An arginine on a strand of a DUF2577 domain-containing protein stands out in the site examined here, offering a positive charge among leucine, isoleucine and tyrosine side chains. An aspartate and a proline lie in the loop just before it. The binder is an antibody Fv.

The target sequence is: MKNNPYADLLNIIKDNSPQPNLILLGIILSSDPLRIKIGDLILYRENLLVNVDIKNLLINDTVAVTSIENGQKYIVLAKVV

The starting design is: VH: QVQLVQSGAEVKKPGSSVKVSCKASGGTFSSHAISWVRQAPGQGLEWMGWIYPDDGYTNYAQKFQGRVIITADESSNTAYMELNSLKSEDTAVYYCAKEVESVVKVNGERKQELDIIWGQGTMVTVSS VL: DIVLTQTPLSLPVSLGDQASISCRSSQSVLNDFGNDYLHWYLQKPGQSPKLLIYKASNRASGVPDRFSGSGSGTDFTLKISRVEAEDLGVYFCSQMSRGGKETFGAGTKLELK

A model of the two together, with the target as the first chain:
């Protein structure tokens, strides 16, 4: 019985694709305390690691974020325009 | 021009409950906390708790944990504070307060502008 | 819990005097962005508190420039450069650092000698 070459190709792609860390956009809801909305999720300071080079975050700023610890925490990577 | 308007004064007996309302007008209700603070006659300010109306997240002062329930109704822009098992020591003016945050430009630089708006206060008298 | 200690508790003045009120916190009120999350309020008799200074040193809208706030970390000062009759009342400091529990100082009564 011959192998399915399409299935073999898909397995090779999956095996050689990095597991992407999704970079998401968040909106600043409040600055102090820091509250960030990502879709329907609202994150509070205890769920956030903030890039030390960010000097301030103002309401309605957009930030790039990625999840870590299986979604238990998010890293705020940068302000974006 | 955010305004907070509270419900009227109440006279209560010991052991009963009171529920004070705080209606916000003239601004965004949901994204900043509404705090409840009381002041006994001739005394200082005592924080009771806060709520974020958008997700219902609350925090209570340890002294009031188990006696206070703070809720919010986004559809009516109203927050509520319920205090149960009233005692004479609960006689006080009860305030709601809300942070108002905005962004302004000063010389091309974006800066925070912040205010804290207080309701007019609600006198609750607990007497036999 | 963060305790705020105000001194003095009563401050008698003459109109035109400079006044200085201290607020000391039991722990740092500094947030992760280097802002001290400490506010100053004035409560006039029969009125709700009104915000004067937010985040240690920023005047709220409509507050005269004779009011100034300074300090960082645990030690904070409110100054009034020339006291006017409308400045009389009770001054409170407050904090809600890191989105935690809010606390207030006991208050300082600014009153005429």
């Amino acid at each position: 019985m011959k192998n399915n070459p399409y299935a073999d190709l898909l397995n090779i792609i999956k095996d050689n694709s990095p597991q992407p860390n999704l970079i998401l956009l968040g909106i600043i809801l409040s600055s102090d305390p820091l509250r960030i909305k990502i879709g329907d999720l609202i994150l509070y300071r205890e769920n956030l690691l903030v890039n030390v080079d960010i000097k301030n975050l103002l309401i309605n700023d957009t930030v790039a974020v990625t999840s870590i610890e299986n979604g238990q925490k998010y890293i705020v990577l940068a302000k974006v325009v | 021009q955010v305004q907070l308007v509270q419900s009227g004064a109440e006279v209560k007996k010991p052991g009963s409950s009171v529920k004070v309302s705080c209606k916000a007008s003239g601004g965004t209700f949901s994204s900043h906390a509404i705090s409840w603070v009381r002041q006994a006659p001739g005394q200082g300010l005592e924080w009771m708790g806060w709520i974020y109306p958008d997700d219902g997240y609350t925090n209570y002062a340890q002294k009031f944990q188990g006696r206070v329930i703070i809720t919010a109704d986004e559809s009516s822009n109203t927050a509520y504070m319920e205090l149960n098992s009233l005692k004479s020591e609960d006689t006080a003016v009860y305030y709601c307060a809300k942070e108002v945050e905005s962004v302004v430009k000063v010389n091309g630089e974006r800066k925070q502008e912040l205010d804290i708006i207080w309701g007019q206060g609600t006198m609750v008298t607990v007497s036999s | 819990d963060i305790v705020l200690t105000q001194t003095p508790l009563s401050l008698p003045v003459s109109l035109g005097d400079q006044a200085s009120i201290s607020c000391r916190s039991s722990q740092s009120v500094l947030n992760d962005f280097g802002n001290d999350y400490l506010h100053w309020y004035l409560q006039k008799p029969g009125q709700s508190p009104k915000l004067l200074i937010y985040k240690a040193s920023n005047r709220a809208s409509g507050v005269p420039d004779r009011f100034s706030g300074s300090g960082s970390g645990t030690d904070f000062t409110l100054k009034i450069s020339r006291v006017e009759a409308e400045d009389l009342g009770v001054y409170f400091c407050s904090q809600m650092s890191r989105g935690g529990k809010e606390t207030f100082g006991a208050g300082t009564k600014l009153e005429l000698k």

Binder residues carry the prefix H: or L: for the heavy or light chain, and target residues have none. Numbering runs sequentially along each chain and follows no antibody scheme. Every structure and every verdict on binding comes from computation, with nothing measured.

At the start, CDR-H2 lies against R35, I42 and Y44, while CDR-H1 meets S30 and R35. CDR-H3 reaches S31, L58, I59 and D61, and several light-chain side chains gather around D32. Each mutant is made from the best design so far and compared with it.

## Mutant 1: H:S31T and L:R98G

H:S31 in CDR-H1 makes a backbone hydrogen bond to R35, and L:R98 in CDR-L3 only grazes P33. With threonine and glycine in their places, predicted binding is stronger, and both edits are carried forward.

H:T31 keeps the hydrogen bond and also rests against L29, while L:G98 stays at the fringe of P33. Threonine's extra methyl group plausibly suits the nonpolar leucine, but the gain cannot be divided between the edits.

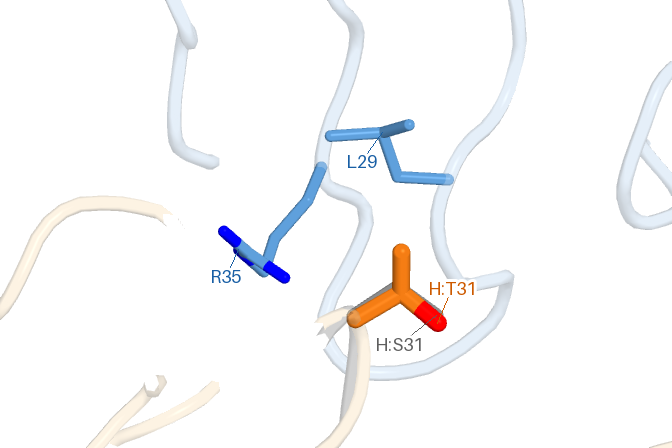
H:S31T near L29 and R35, with the old side chain in gray, the new one in orange and target residues in blue. Only one of the repeated predictions is pictured each time, with dashes for its possible hydrogen bonds; the description keeps to bonds found in a majority of the models.

## Mutant 2: H:D54E

H:D54 in CDR-H2 forms a salt bridge with R35 and lies against I42. Lengthening it to glutamate is expected to reduce affinity sharply, and the edit is dropped.

H:E54 still touches I42 but pairs with K37 instead. The extra methylene seems to carry the carboxylate past R35, and the new partner does not appear to compensate.

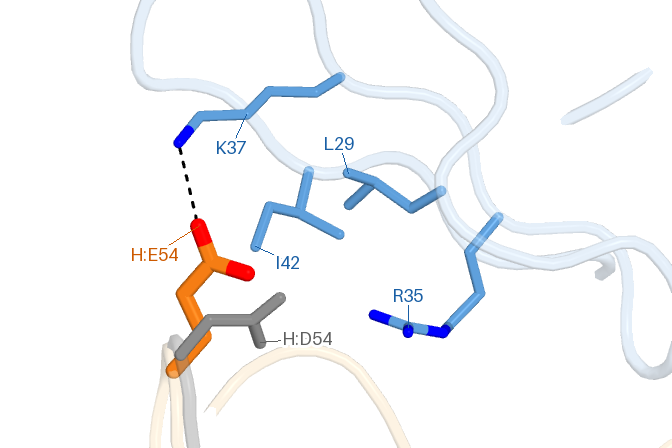
H:D54E with L29, R35, K37 and I42.

## Mutant 3: H:D55L and H:Y57Q

Also in CDR-H2, H:D55 pairs with R35, contacts I42 and hydrogen-bonds to Y44, against which H:Y57 rests. The double mutant is predicted to bind far more weakly and is set aside.

No reliable pose emerges, so the new contacts are unknown. Leucine can supply neither a charge nor a side-chain hydrogen bond, and glutamine lacks an aromatic face. Either loss could be responsible.

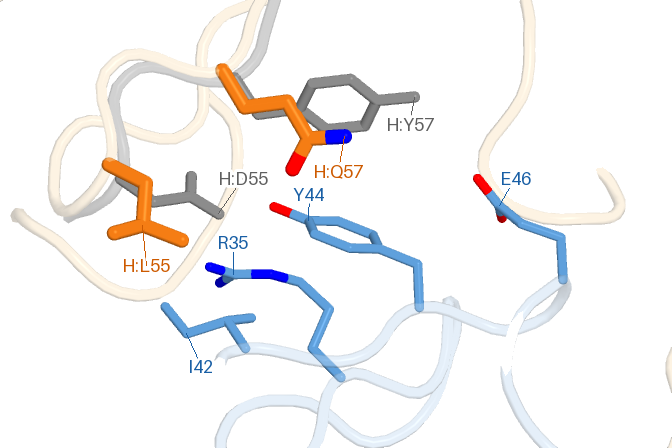
H:D55L and H:Y57Q laid onto the earlier design's pose, with R35, I42, Y44 and E46.

## Mutant 4: L:G99V

L:G99 in CDR-L3 has no side chain and just brushes P33. The valine mutant outperforms the best design so far in silico and takes its place.

L:V99 nestles against P33 and Y44. H:Y52 also regains the contact with P33 that it had at the start, while L:D32 stops packing against R45. A small branched hydrocarbon probably helps by covering the proline and tyrosine rings where glycine leaves a gap.

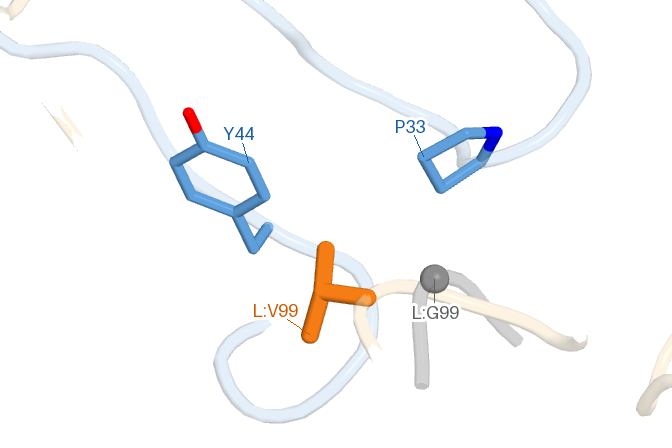
L:G99V with P33 and Y44.

## Mutant 5: H:Y57F and L:F33L

H:Y57 leans on Y44, and L:F33 in CDR-L1 now sits against L34 and V50. Predicted binding is essentially unchanged by these edits, and neither is kept.

H:F57 still meets Y44, which suggests that the ring can do this job without a hydroxyl. L:L33 only skims S31, L34 and R45. Elsewhere, L:N35 gains a hydrogen bond to D32 and H:Y52 loses its contact with P33, so small gains and losses may cancel.

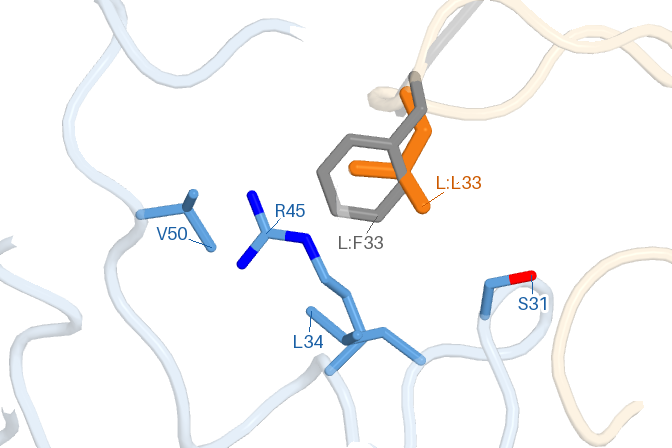
L:F33L with S31, L34, R45 and V50.

## Mutant 6: H:S102T

H:S102 in CDR-H3 has only a glancing contact with I59. Threonine is expected to leave affinity about where it is, so serine stays.

H:T102 is just as peripheral. The added methyl group apparently finds little target surface to cover.

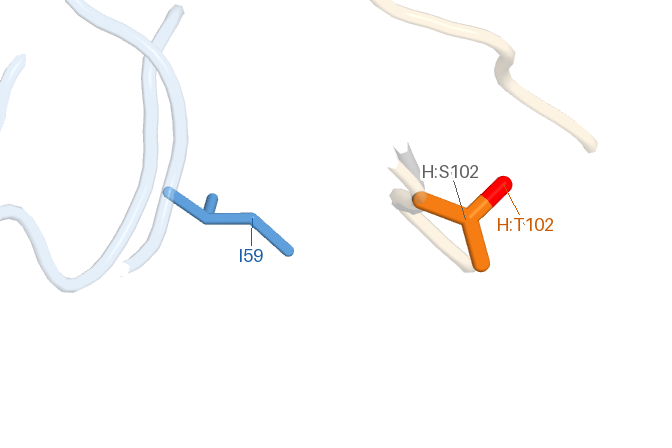
H:S102T beside I59.

## Mutant 7: H:H32Y

H:H32 in CDR-H1 sits against S30. With tyrosine here, predicted binding is much weaker, and the histidine is retained.

The complex has no dependable pose, so contacts cannot explain the result. Histidine's compact ring and polar nitrogens may provide a fit that tyrosine does not reproduce.

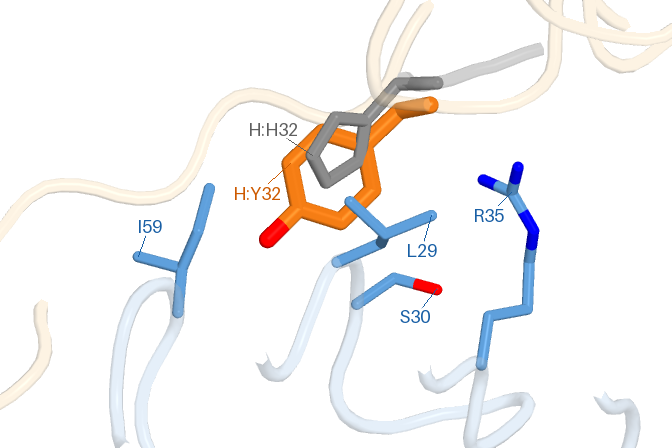
H:H32Y with L29, S30, R35 and I59.

## Mutant 8: L:K55E

L:K55 in CDR-L2 forms a salt bridge with D32. Reversing its charge gives a mutant that underperforms badly in silico and is discarded.

L:E55 holds no persistent contact with the target. The likely cause is that an attraction to the aspartate has been replaced by a repulsion.

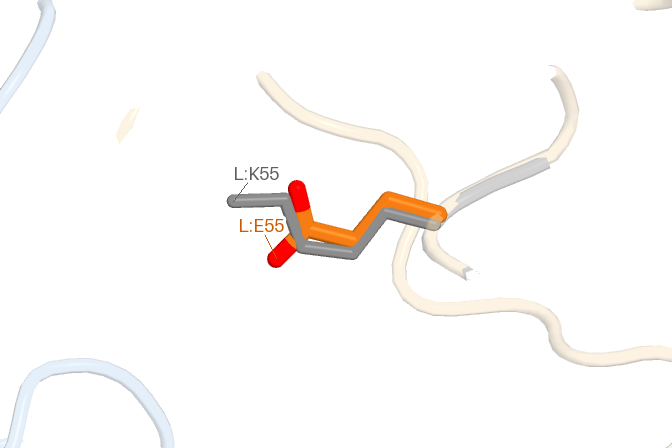
L:K55E, with the old binder laid onto the new pose and no target residue near enough to draw.

## Mutant 9: H:D54S and H:K111T

H:D54 engages R35 and I42, whereas H:K111 in CDR-H3 scarcely reaches L58. Together the edits are expected to reduce affinity greatly, and neither goes forward.

H:S54 only brushes R35, and H:T111 remains marginal at L58. H:T31 loses L29, and H:R110 no longer lies near the like charge of K79. The missing salt bridge is the likeliest cause, in keeping with mutant 2, although H:K111T may contribute.

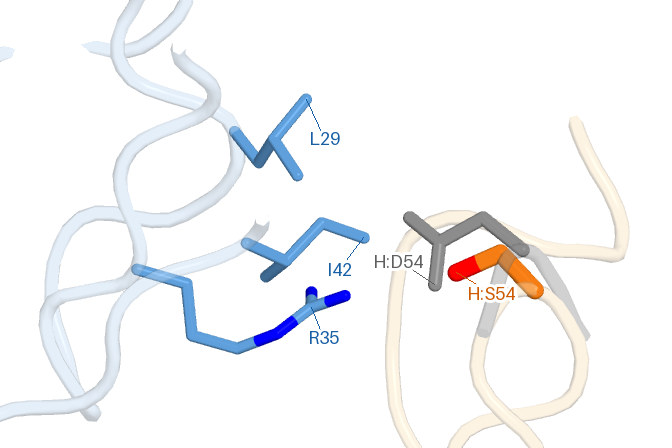
H:D54S with L29, R35 and I42.

## Mutant 10: L:N31K

L:N31 in CDR-L1 hydrogen-bonds to D32. The lysine mutant is predicted to bind much more weakly, so asparagine remains.

Despite its complementary charge, L:K31 makes no lasting contact with the target. The heavy chain's contacts shift as well: H:T31 loses L29, H:Y52 loses P33 and H:D54 loses I42. H:Y57 gains a hydrogen bond to E46 and H:V103 meets I59, but the acidic H:E99 comes close to D32. Lysine may be too long to replace the short amide without disturbing the whole pose.

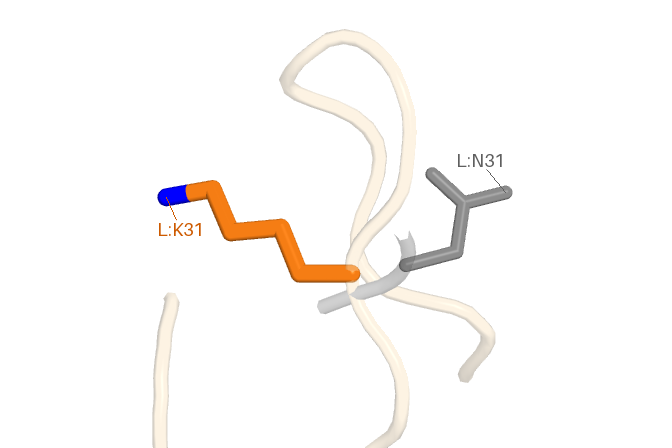
L:N31K, with the old binder laid onto the new pose and no target residue within drawing range.

## Mutant 11: H:D54Y

This edit puts an aromatic ring in place of the aspartate that pairs with R35 and touches I42. In silico the mutant underperforms by a wide margin, and it is not pursued.

H:Y54 lies against K37 and I42, with no salt bridge to R35. H:T31 loses L29, H:Y52 loses P33, and H:R110 parts from K79. As with glutamate, keeping I42 covered seems insufficient once the pairing with R35 is gone.

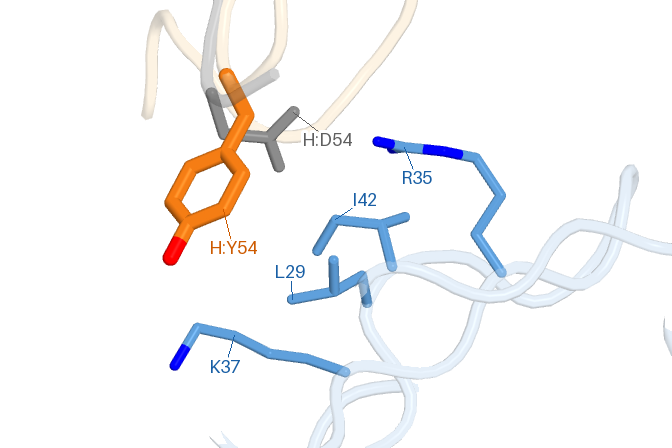
H:D54Y with L29, R35, K37 and I42.

## Mutant 12: H:D55Y

H:D55 forms a salt bridge with R35, hydrogen-bonds to Y44, and packs against both I42 and Y44. Predicted binding is far weaker with tyrosine, and the aspartate stays.

H:Y55 preserves the packing and hydrogen-bonds to the backbone of I42, but gives up the salt bridge and the bond to Y44. H:Y57 gains a hydrogen bond to E46, L:V99 loses Y44, and H:R110 is no longer close to K79. The position probably needs its carboxylate, a reading that also fits the leucine in mutant 3.

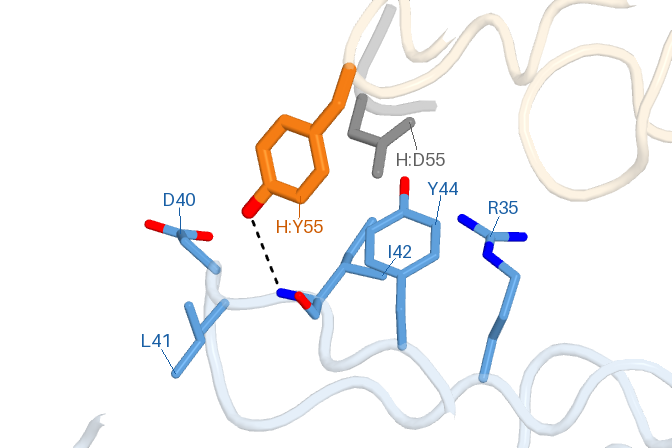
H:D55Y with R35, D40, L41, I42 and Y44.

## Mutant 13: H:T31S and H:Y52F

H:T31 touches L29 and makes its backbone hydrogen bond to R35, while H:Y52 in CDR-H2 lies against P33 and R35. Restoring the serine and removing the tyrosine's hydroxyl is expected to reduce affinity markedly. Both edits are dropped.

H:S31 keeps the threonine's contacts and adds a hydrogen bond to the backbone of L29, and H:F52 extends its packing to Y44. L:D32 packs against R45 again and H:R110 leaves K79, but H:D54 loses I42 and L:V99 loses Y44. The contacts at the edited positions do not explain so large a fall.

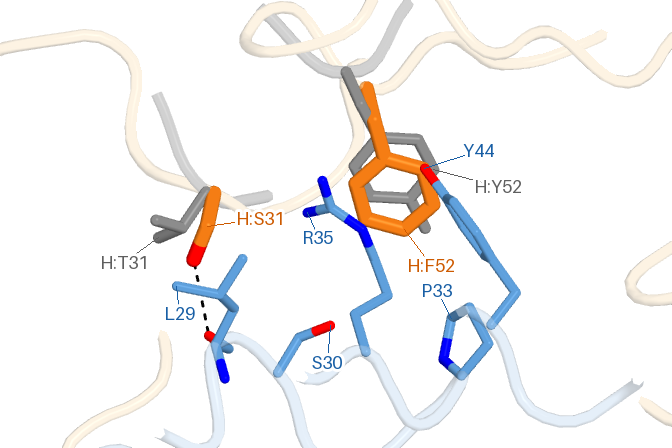
H:Y52F and H:T31S with L29, S30, P33, R35 and Y44.

## Mutant 14: H:Y52F and H:R110K

H:Y52 rests on P33 and R35. H:R110 in CDR-H3 lies along L58 and forms a salt bridge with D61, close to the positive K79. This mutant is predicted to bind far more weakly, and the best design so far stands.

H:F52 again touches P33, R35 and Y44. H:K110 loses D61 and hardly reaches L58, and H:D55 loses its salt bridge with R35. Lysine may lack the reach and breadth of arginine's guanidinium group. H:Y52F is also suspect because it is shared with mutant 13, but neither mutant isolates it.

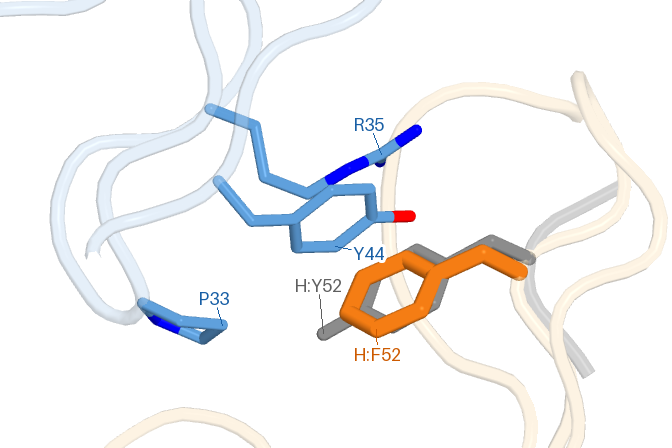
H:Y52F with P33, R35 and Y44.

## Mutant 15: H:H32L and H:E101L

H:H32 contacts S30. H:E101 in CDR-H3 hydrogen-bonds to the side chain and backbone of S31 and packs against S31 and I59. With leucine at both positions, predicted binding is much weaker, and neither edit is adopted.

No trustworthy pose is found. Leucine side chains cannot hydrogen-bond to this serine-bearing stretch, which is a plausible cause, though the share of each edit is unknown.

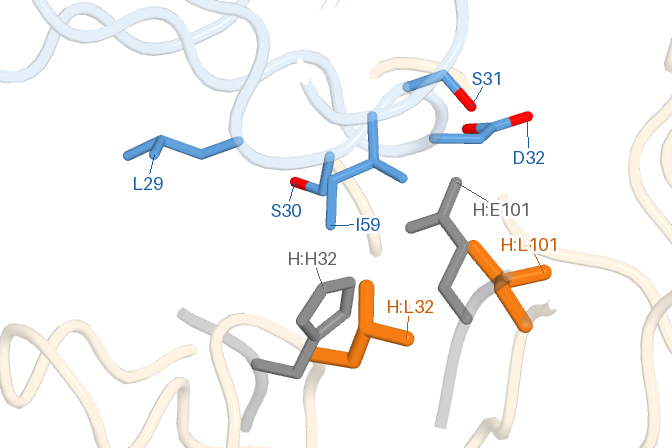
H:H32L and H:E101L with L29, S30, S31, D32 and I59.

## Mutant 16: H:H32N and H:D54N

Asparagine replaces both the histidine against S30 and the aspartate that meets R35 and I42. The mutant underperforms severely in silico and is set aside.

Again the pose is too uncertain to give contacts. H:N54 keeps roughly the shape of aspartate without its charge, and H:N32 is polar but has no ring. Earlier results at both positions suggest that either edit could account for the loss.

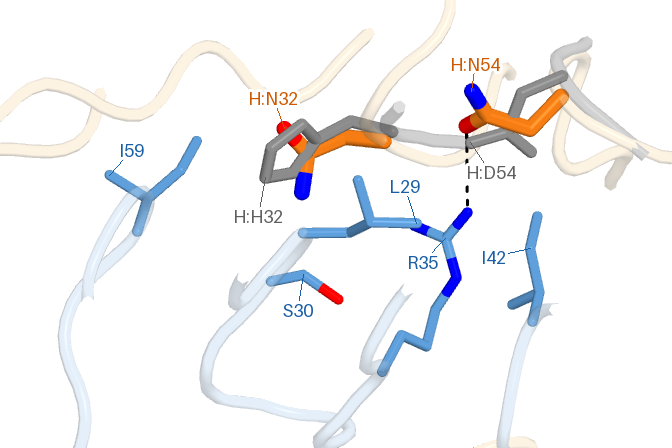
H:D54N and H:H32N with L29, S30, R35, I42 and I59.

## What this target wants

The best design overall is mutant 4, which carries H:S31T, L:R98G and L:G99V. It is predicted to bind far more tightly than the starting design, and its interface is modelled with confidence.

Its sequence is: VH: QVQLVQSGAEVKKPGSSVKVSCKASGGTFSTHAISWVRQAPGQGLEWMGWIYPDDGYTNYAQKFQGRVIITADESSNTAYMELNSLKSEDTAVYYCAKEVESVVKVNGERKQELDIIWGQGTMVTVSS VL: DIVLTQTPLSLPVSLGDQASISCRSSQSVLNDFGNDYLHWYLQKPGQSPKLLIYKASNRASGVPDRFSGSGSGTDFTLKISRVEAEDLGVYFCSQMSGVGKETFGAGTKLELK

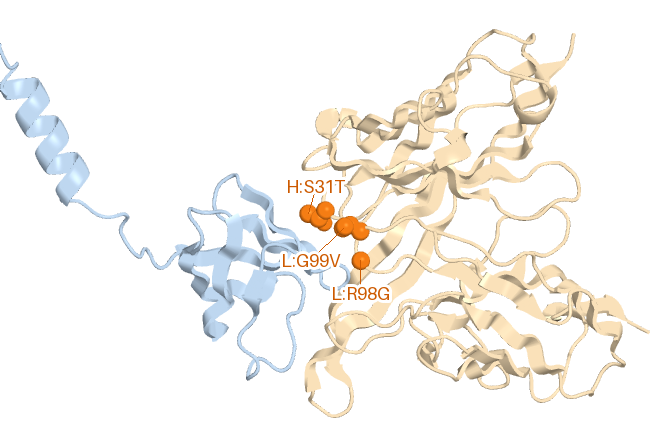
The whole final complex, with the target in pale blue, the binder in pale orange and side chains that differ from the start as orange spheres.

The predictions favor short, negatively charged side chains at H:D54 and H:D55, both facing R35. Around D32 they favor the positive charge of L:K55 and the short amide of L:N31, and beside S30 they favor H:H32. Edits made alone support each of these choices. H:Y52 against P33 and R35, H:E101 at S31 and H:R110 at D61 also look worth keeping, although they are changed only alongside other residues.

The predicted gains come with modest nonpolar additions. The clearest is L:V99 against P33 and Y44, while H:T31 against L29 shares its credit with L:G98. There appears to be some latitude at H:S102, and at H:Y57 and L:F33 when changed together to phenylalanine and leucine.

The predictions argue against lengthening or neutralizing the aspartates at R35, placing an acid opposite D32, or trading polar contacts for bulk. A suitable charge is not enough, as H:D54E and L:N31K suggest: the side chain must also have the length to place that charge against its partner.